# Shaping a minibinder for an Actinomycetes YbjN domain protein

The binder covers a surface where two target helices meet a short strand and neighbouring loops. Leucines, a tyrosine and a methionine offer nonpolar contact, bordered by acidic side chains and accessible backbone. The target is a YbjN domain-containing protein from Actinomycetes, and the binder has three helices and 64 residues.

Target sequence: MSIDPAGLPNFGAEPSPNDGGPETEIQMVRPDQDLIKQLLDQLELKYGVDEDGDLVAPYEGFRVVYMFRGEQGELFMLRTYYDREFPIEERPTVLDALDQWNRDTLWPKAYTHTREDGKVFLATEYQLVTVNQVNLDFFVSNLASWMDASIRFDGWIAERLGLEQQASEGEGGKGGDDAEGDAPQGA

Starting binder: METPFERFVRVAASVSDPELRERLKEELKAFLKELLKRQYKGSEESEEIYEKFARLIDEIFDAQ

This is the structural model for those sequences.
């Protein structure tokens, strides 16, 4: 019989001394749409500007919207809209899944959006209040982390609801029918 | 001169712990590969773009 003191802190784990004094100077920037365009351009990632003037980057399975609000653009907002849609009668099931996600996951928060045609869509959202300038490395890390969060949420909701994964890893379909696409409506 | 992406890579490459440093390099490559695959729908174009950036990432990490 062994005793496992699970949950004890790792007493030997110290932050590595980063004492080489990295050559990296702190770089402060004022975040704006042009900074994000530069990053996307450098990575040859596609994007456009929507009718509201916001930057939109499309991906398989979802699109990411970058928004600046406030009188000085100080409220930076990230929102991902997911391609998955649900008929209105499935909304209670979707809400239950999202409630589980929001209870079990600190970030990002997810919610539904119901269109005029009754289709239900999913969104995740995050805001960062900036003041004049922020550390560039911090800001870029937030952009990268958001992409990971969007991919992770999309995979999670697909598994939770028994949907096809969007990942291009070729997990293989379950061989089940695809009722998602062309389901005729009786109404 | 240095783009924001190149700086991001360089900052990641400046970590002194070799095991963490190697992990960050691989995670960065995997992350970029996934983003490109999702935008180019897994096309051969996405592979060419990825390989270019994978080499850039290696070069920056090797310079540290």
């Amino acid at each position: 019989m062994s005793i496992d003191p699970a949950g004890l802190p790792n007493f030997g784990a110290e932050p590595s001394p980063n004492d080489g004094g990295p050559e990296t100077e702190i770089q402060m920037v004022r975040p704006d749409q042009d900074l994000i365009k530069q990053l996307l351009d450098q990575l040859e990632l596609k994007y456009g500007v929507d009718e509201d003037g916001d930057l939109v980057a499309p991906y398989e399975g979802f699109r990411v919207v970058y928004m600046f609000r406030g009188e000085q653009g100080e409220l930076f907002m990230l929102r991902t809209y997911y391609d998955r849609e649900f008929p209105i009668e499935e909304r209670p099931t979707v809400l239950d899944a999202l409630d589980q996600w929001n209870r079990d996951t600190l970030w990002p928060k997810a919610y539904t959006h119901t269109r005029e045609d009754g289709k239900v869509f999913l969104a995740t959202e995050y805001q960062l209040v900036t003041v004049n300038q922020v550390n560039l490395d911090f800001f870029v890390s937030n952009l990268a982390s958001w992409m990971d969060a969007s991919i992770r949420f999309d995979g999670w909701i697909a598994e939770r609801l028994g949907l096809e994964q969007q990942a291009s890893e070729g997990e293989g379909g379950k061989g089940g029918d695809d009722a998602e696409g062309d389901a005729p409506q009786g109404a | 001169m240095e783009t924001p992406f190149e700086r991001f890579v360089r900052v990641a490459a400046s970590v002194s712990d070799p095991e963490l440093r190697e992990r960050l390099k691989e995670e960065l490559k995997a992350f970029l590969k996934e983003l490109l695959k999702r935008q180019y729908k897994g096309s051969e174009e996405s592979e060419e773009i990825y390989e270019k950036f994978a080499r850039l990432i290696d070069e920056i990490f090797d310079a540290q």

All structures and binding outcomes here are computed, and none has been tested experimentally. Each round makes two swaps in the parent sequence, the best design so far. Residues belong to the binder unless marked as the target's.

## Phenylalanine 8 to serine, serine 16 to leucine

Phe8, in the first helix, rests on target Val140 and Ser141; loop residue Ser16 has no steady contact. The swaps are predicted to be affinity-neutral, so the parent stays. The binder shifts, Ser8 only grazes target Val140, and Leu16 finds no partner. The ring may be dispensable.

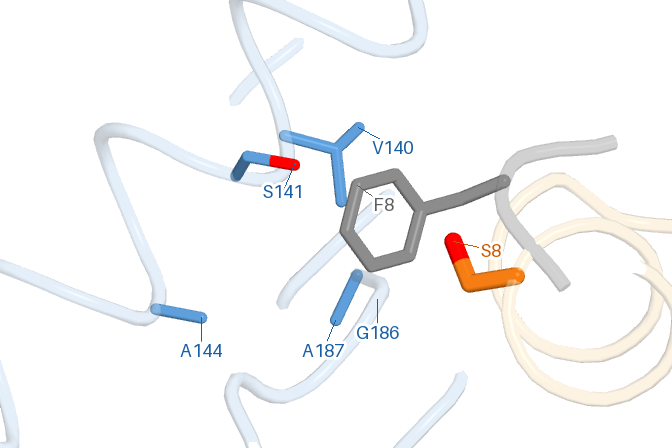
Phenylalanine 8 to serine near target Val140 and Ser141, with the old side chain gray, the new orange and target residues blue. Throughout, dashed lines are the polar contacts of just the one model drawn; a bond that most other predictions lack is treated as absent in the text.

## Lysine 37 to arginine, phenylalanine 53 to histidine

Lys37, in the second helix, pairs with target Glu169; Phe53, in the third, lies against target Leu43. Following these swaps, the binder is expected to bind more tightly, and it becomes the parent. Arg37 forms a salt bridge with target Glu60. His53 keeps the packing and adds a hydrogen bond to target Leu43's backbone, which phenylalanine's ring cannot supply. Either could explain the gain.

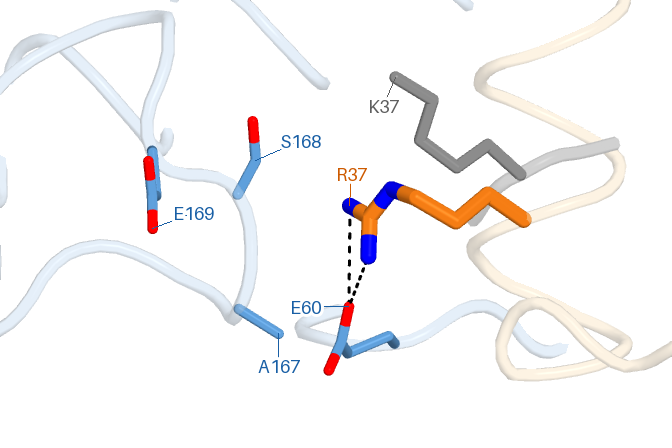
Lysine 37 to arginine, with target Glu60 and Glu169.

## Alanine 12 to serine, alanine 30 to valine

Ala12 has no steady contact, and Ala30 brushes target Met1. Built from the new parent, this variant is predicted to be neither stronger nor weaker, and is set aside. The pose shifts, but neither replacement engages the target, which may explain the indifference.

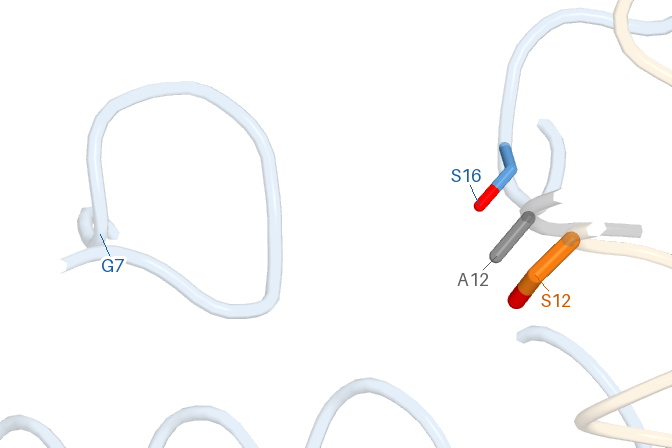
Alanine 12 to serine, with target Gly7 and Ser16.

## Phenylalanine 8 to glycine, alanine 12 to leucine

Phe8 again starts on target Val140 and Ser141, with Ala12 unengaged. The modelled variant looks no better or worse, and the parent stands. In a shifted pose, Gly8 loses contact while Leu12 meets target Phe11. Compensation is possible, but the ring has now been removed twice without evident cost.

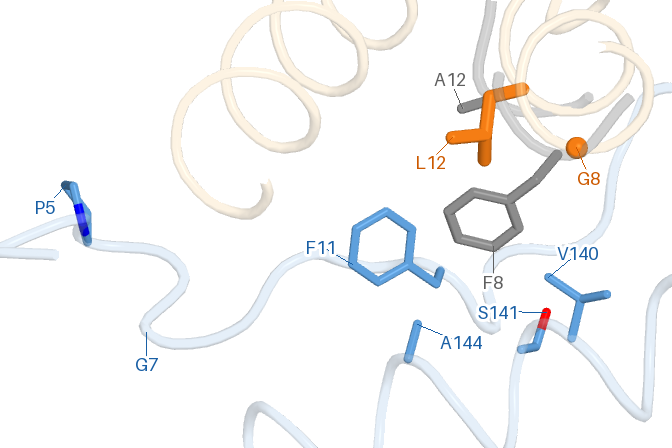
Phenylalanine 8 to glycine and alanine 12 to leucine, with target Phe11, Val140 and Ser141.

## Leucine 24 to alanine, leucine 35 to isoleucine

In the second helix, Leu24 makes no steady target contact, while Leu35 nestles against target Leu45, Tyr59 and Met147. Carrying these swaps, the binder is probably no different in predicted affinity, and they are dropped. Ala24 remains unengaged. Ile35 keeps the same partners, presumably because it preserves leucine's size and hydrophobicity.

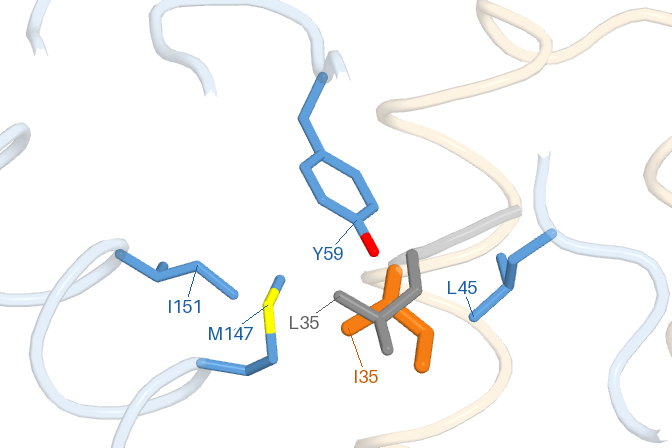
Leucine 35 to isoleucine, with target Leu45, Tyr59 and Met147.

## Threonine 3 to valine, leucine 36 to methionine

Thr3, just before the first helix, leans on target Gln42; Leu36 touches target Leu45. With both swaps, the binder is predicted to bind far worse, so the parent remains. The pose moves: Val3 scarcely reaches target Gln42, while Met36 spans target Leu43 and Leu45. Losing threonine's hydroxyl or adding methionine's flexibility could be responsible.

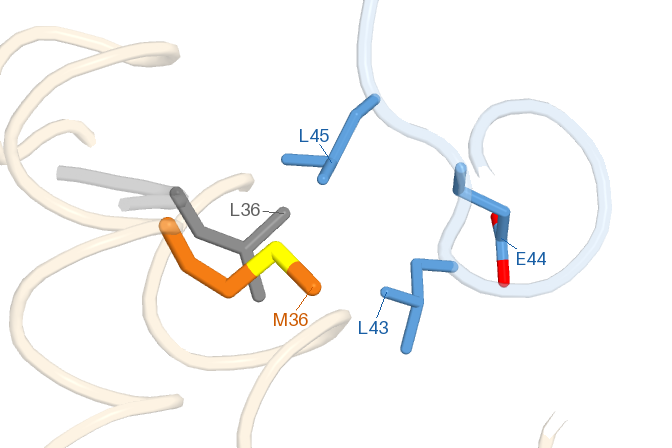
Leucine 36 to methionine, with target Leu43 and Leu45.

## Phenylalanine 5 to tryptophan, tyrosine 40 to methionine

Phe5 sits on target Leu43 and makes a backbone hydrogen bond to target Gln42. Loop residue Tyr40 bonds to target Glu44's backbone and lies along target Lys46. The pair is predicted to reduce affinity sharply and is discarded. No reliable pose emerges, so new contacts cannot be read. Tryptophan may fit poorly, and methionine lacks tyrosine's hydroxyl.

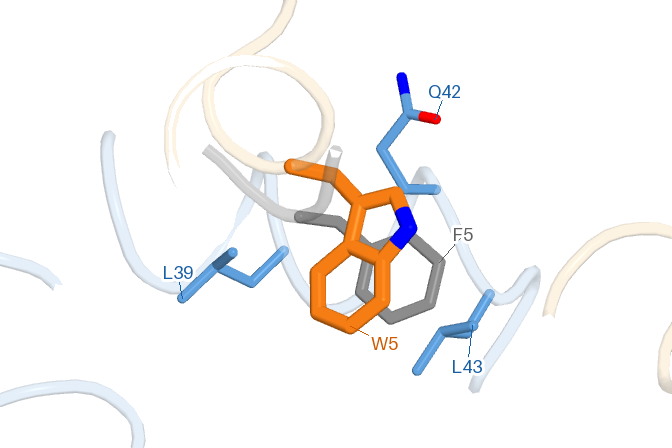
Phenylalanine 5 to tryptophan, with target Leu39, Gln42 and Leu43.

## Phenylalanine 5 to histidine, leucine 35 to glutamine

Phe5 covers target Leu43, and Leu35 fills the patch of target Leu45, Tyr59 and Met147. After these swaps, the binder is expected to hold far less tightly, leaving the parent in place. Both replacements keep their partners, and Gln35 even hydrogen-bonds to target Tyr59. Burying polar groups against nonpolar surface likely costs more than that bond returns.

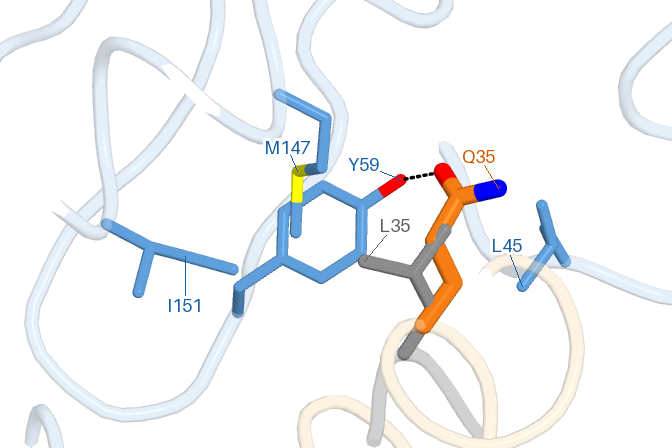
Leucine 35 to glutamine, with target Leu45, Tyr59 and Met147.

## Valine 11 to threonine, leucine 28 to glutamate

Val11 skims target Asp137, and Leu28 has no steady target contact. This variant is computed to be much the weaker binder and goes no further. Neither replacement engages the target, but the pose shifts and Thr3 and Phe5 lose their contacts. Added polarity may disturb the packing between the binder's own helices.

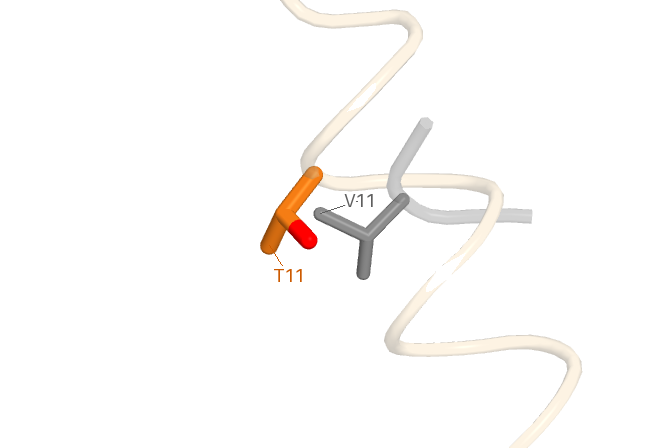
Valine 11 to threonine, with the old binder overlaid on the new pose and no target residue near enough to draw.

## Phenylalanine 31 to leucine, glycine 42 to asparagine

Phe31, in the second helix, meets target Ala144 and Met147; loop residue Gly42 has no steady partner. The variant looks like a better binder in the prediction and becomes the parent. Leu31 keeps both contacts, and Asn42 adds none. Elsewhere, Val11, Leu32 and His53 gain contacts with target Asp137, Leu43 and Glu44, respectively. The smaller leucine may let the helices settle, though a loop effect is also possible.

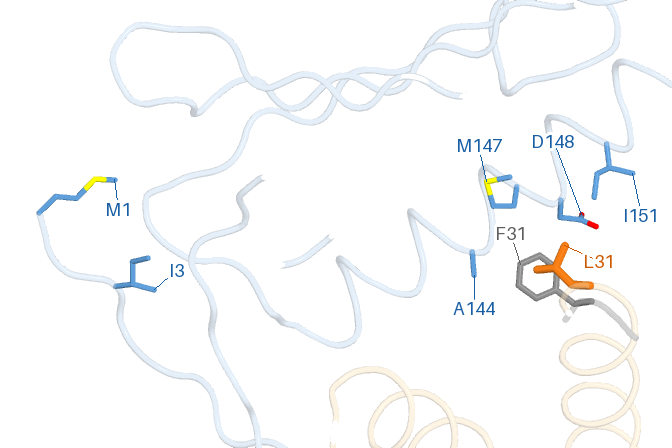
Phenylalanine 31 to leucine, with target Ala144 and Met147.

## Phenylalanine 5 to arginine, lysine 52 to tyrosine

Phe5 contacts target Gln42 and Leu43, while Lys52, in the third helix, forms a salt bridge with target Glu44. Carrying these swaps, the binder is probably far weaker, by prediction, and the parent is kept. Arg5 hardly reaches the target, Tyr52 loses contact, and Leu35 leaves target Met147. Losing nonpolar packing and a charge pair together plausibly explains the fall.

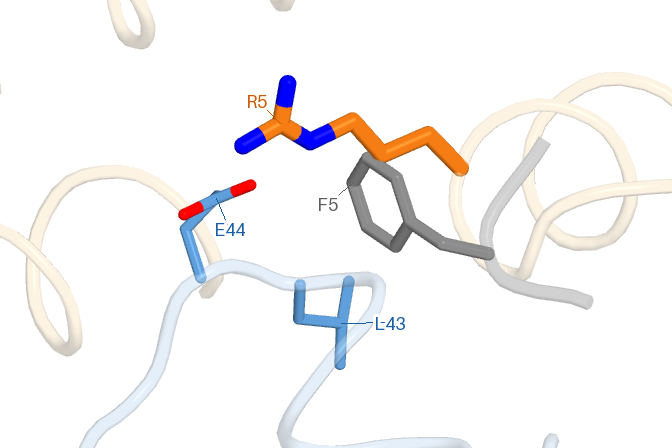
Phenylalanine 5 to arginine near target Leu43 and Glu44, with the old binder overlaid on the new pose.

## Leucine 32 to lysine, arginine 37 to valine

Leu32 rests on target Leu43; Arg37 pairs with target Glu60 and bonds to target Ala167's backbone. So altered, the binder is predicted to bind worse, and the swaps are dropped. In a shifted pose, Lys32 adds a hydrogen bond to target Leu43's backbone, but Val37 only brushes target Glu60. A charge on the nonpolar patch, or the lost salt bridge, may be the cost.

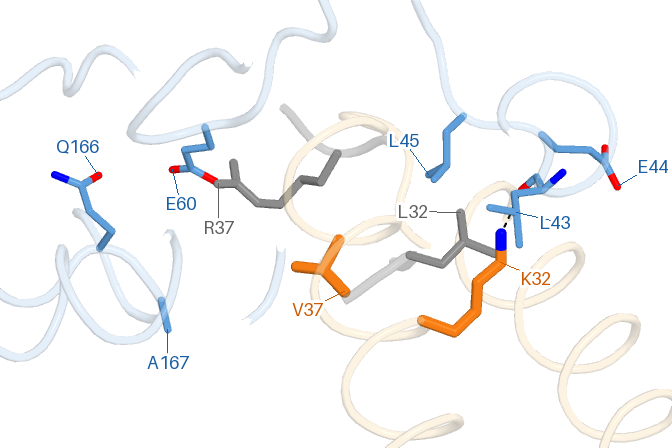
Arginine 37 to valine and leucine 32 to lysine, with target Leu43, Glu60 and Ala167.

## Arginine 7 to lysine, arginine 37 to glutamate

Arg7, in the first helix, forms salt bridges with target Glu25 and Asp137, as Arg37 does with target Glu60. The predicted effect on affinity is neutral, so the parent continues. All these bridges vanish, although Lys7 hydrogen-bonds to target Gln27 and touches target Leu136. Exposed charge pairs may contribute little, which casts suspicion on Lys32 in the previous round.

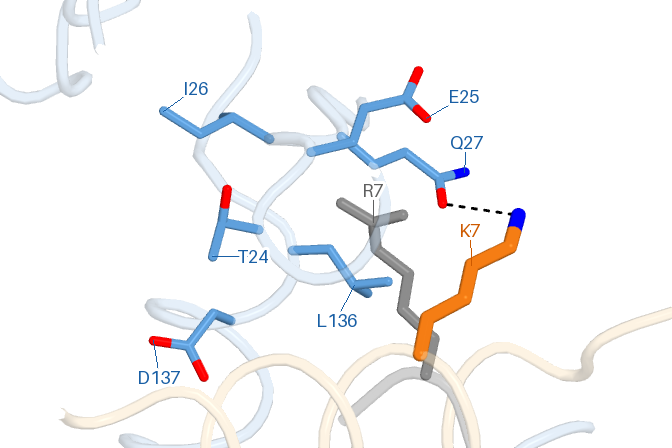
Arginine 7 to lysine, with target Glu25, Gln27, Leu136 and Asp137.

## Methionine 1 to serine, proline 4 to isoleucine

Met1 has no steady contact; Pro4, opening the first helix, touches target Leu35 and Leu39. Following these swaps, the binder is expected to bind more tightly and takes over as parent. Ser1 stays free. Ile4 lies against target Leu39 and makes a backbone hydrogen bond to target Gln42. Proline lacks an amide hydrogen to donate, making this swap the likelier contributor.

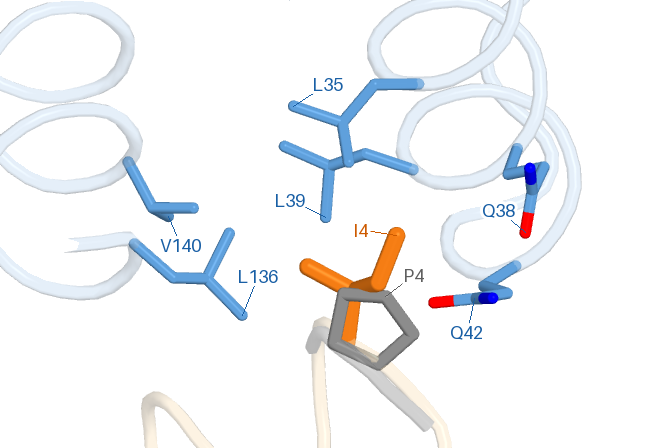
Proline 4 to isoleucine, with target Leu35, Leu39 and Gln42.

## Threonine 3 to tyrosine, leucine 36 to lysine

Thr3 contacts target Gln42, and Leu36 contacts target Leu45. Made from the latest parent, this variant is the weaker predicted binder and is set aside. Tyr3 just grazes target Gln42. Lys36 keeps its packing and bonds to target Leu43's backbone, while His53 loses its own bond there. As in the earlier round at these positions, a poorer fit at either could be the cause.

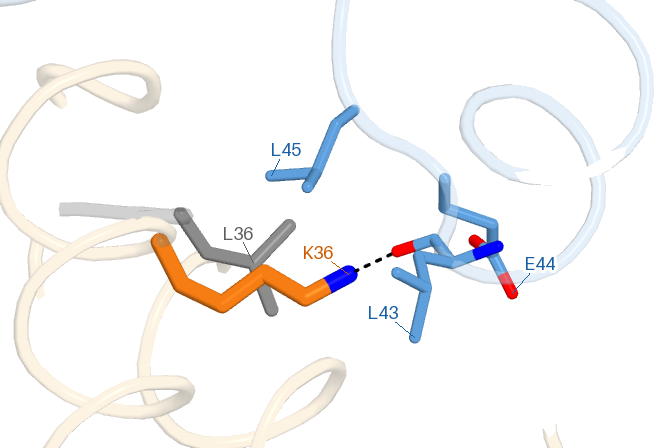
Leucine 36 to lysine, with target Leu43 and Leu45.

## Glutamine 39 to valine, glutamine 64 to glutamate

Gln39, ending the second helix, hydrogen-bonds to the backbone of target Lys46 and Pro58 and touches target Leu45 and Tyr59. Terminal Gln64 skims target Glu23. The modelled variant looks neither better nor worse, and the parent holds. Val39 loses the hydrogen bonds but packs against target Lys46 and Tyr59, which may suffice; Glu64 is unengaged.

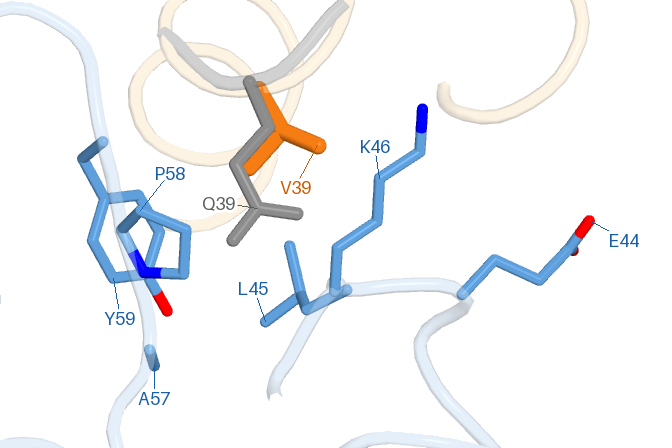
Glutamine 39 to valine, with target Lys46, Pro58 and Tyr59.

## Isoleucine 4 to leucine, serine 46 to alanine

Ile4 touches target Leu39 and bonds to target Gln42; Ser46, in the third helix, has no steady contact. Carrying these swaps, the binder probably matches the parent in predicted affinity, and they are not kept. Ala46 stays free. Leu4 also reaches target Leu35 and Leu136, but the preserved backbone bond may matter more than extra packing.

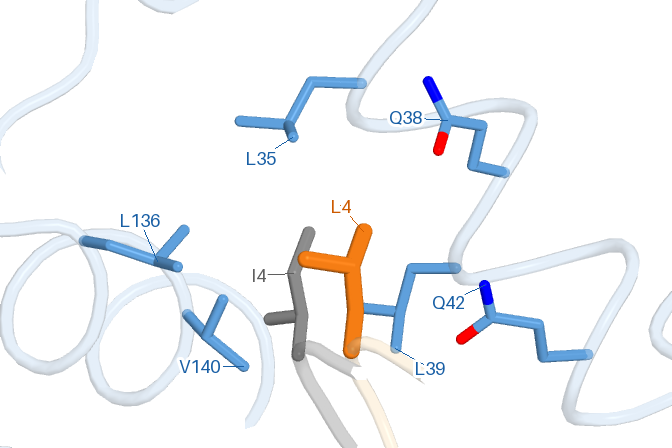
Isoleucine 4 to leucine, with target Leu35, Leu39, Gln42 and Leu136.

## The resulting design

The best design carries Ser1, Ile4, Leu31, Arg37, Asn42 and His53. It is predicted to bind far better than the starting sequence, with a confidently modelled interface.

Final binder: SETIFERFVRVAASVSDPELRERLKEELKALLKELLRRQYKNSEESEEIYEKHARLIDEIFDAQ

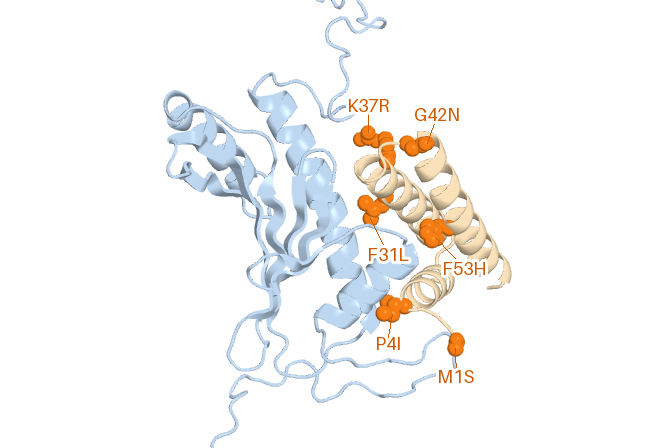
The final complex, with the target pale blue, the binder pale orange and side chains changed from the start as orange spheres.

## What this target wants

The predictions favor nonpolar cover for target Leu39, Leu43, Leu45, Tyr59 and Met147: isoleucine or leucine at binder positions 4 and 35, phenylalanine at 5, and leucine at 31, 32 and 36. Around this core, they favor hydrogen bonds from position 4's backbone to target Gln42, and from Tyr40 and His53 to the target backbone. Arg38 also bonds to the backbone of target Glu60, but was never varied.

Because swaps came in pairs, individual assignments remain inferences. Phe8, Gln39 and the salt bridges of Arg7 and Arg37 appear negotiable, whereas Thr3 and Lys52 are safer kept. The predictions argue against replacing Phe5 and against adding polarity at positions 28, 32, 35 or 36, even where it brings a new hydrogen bond.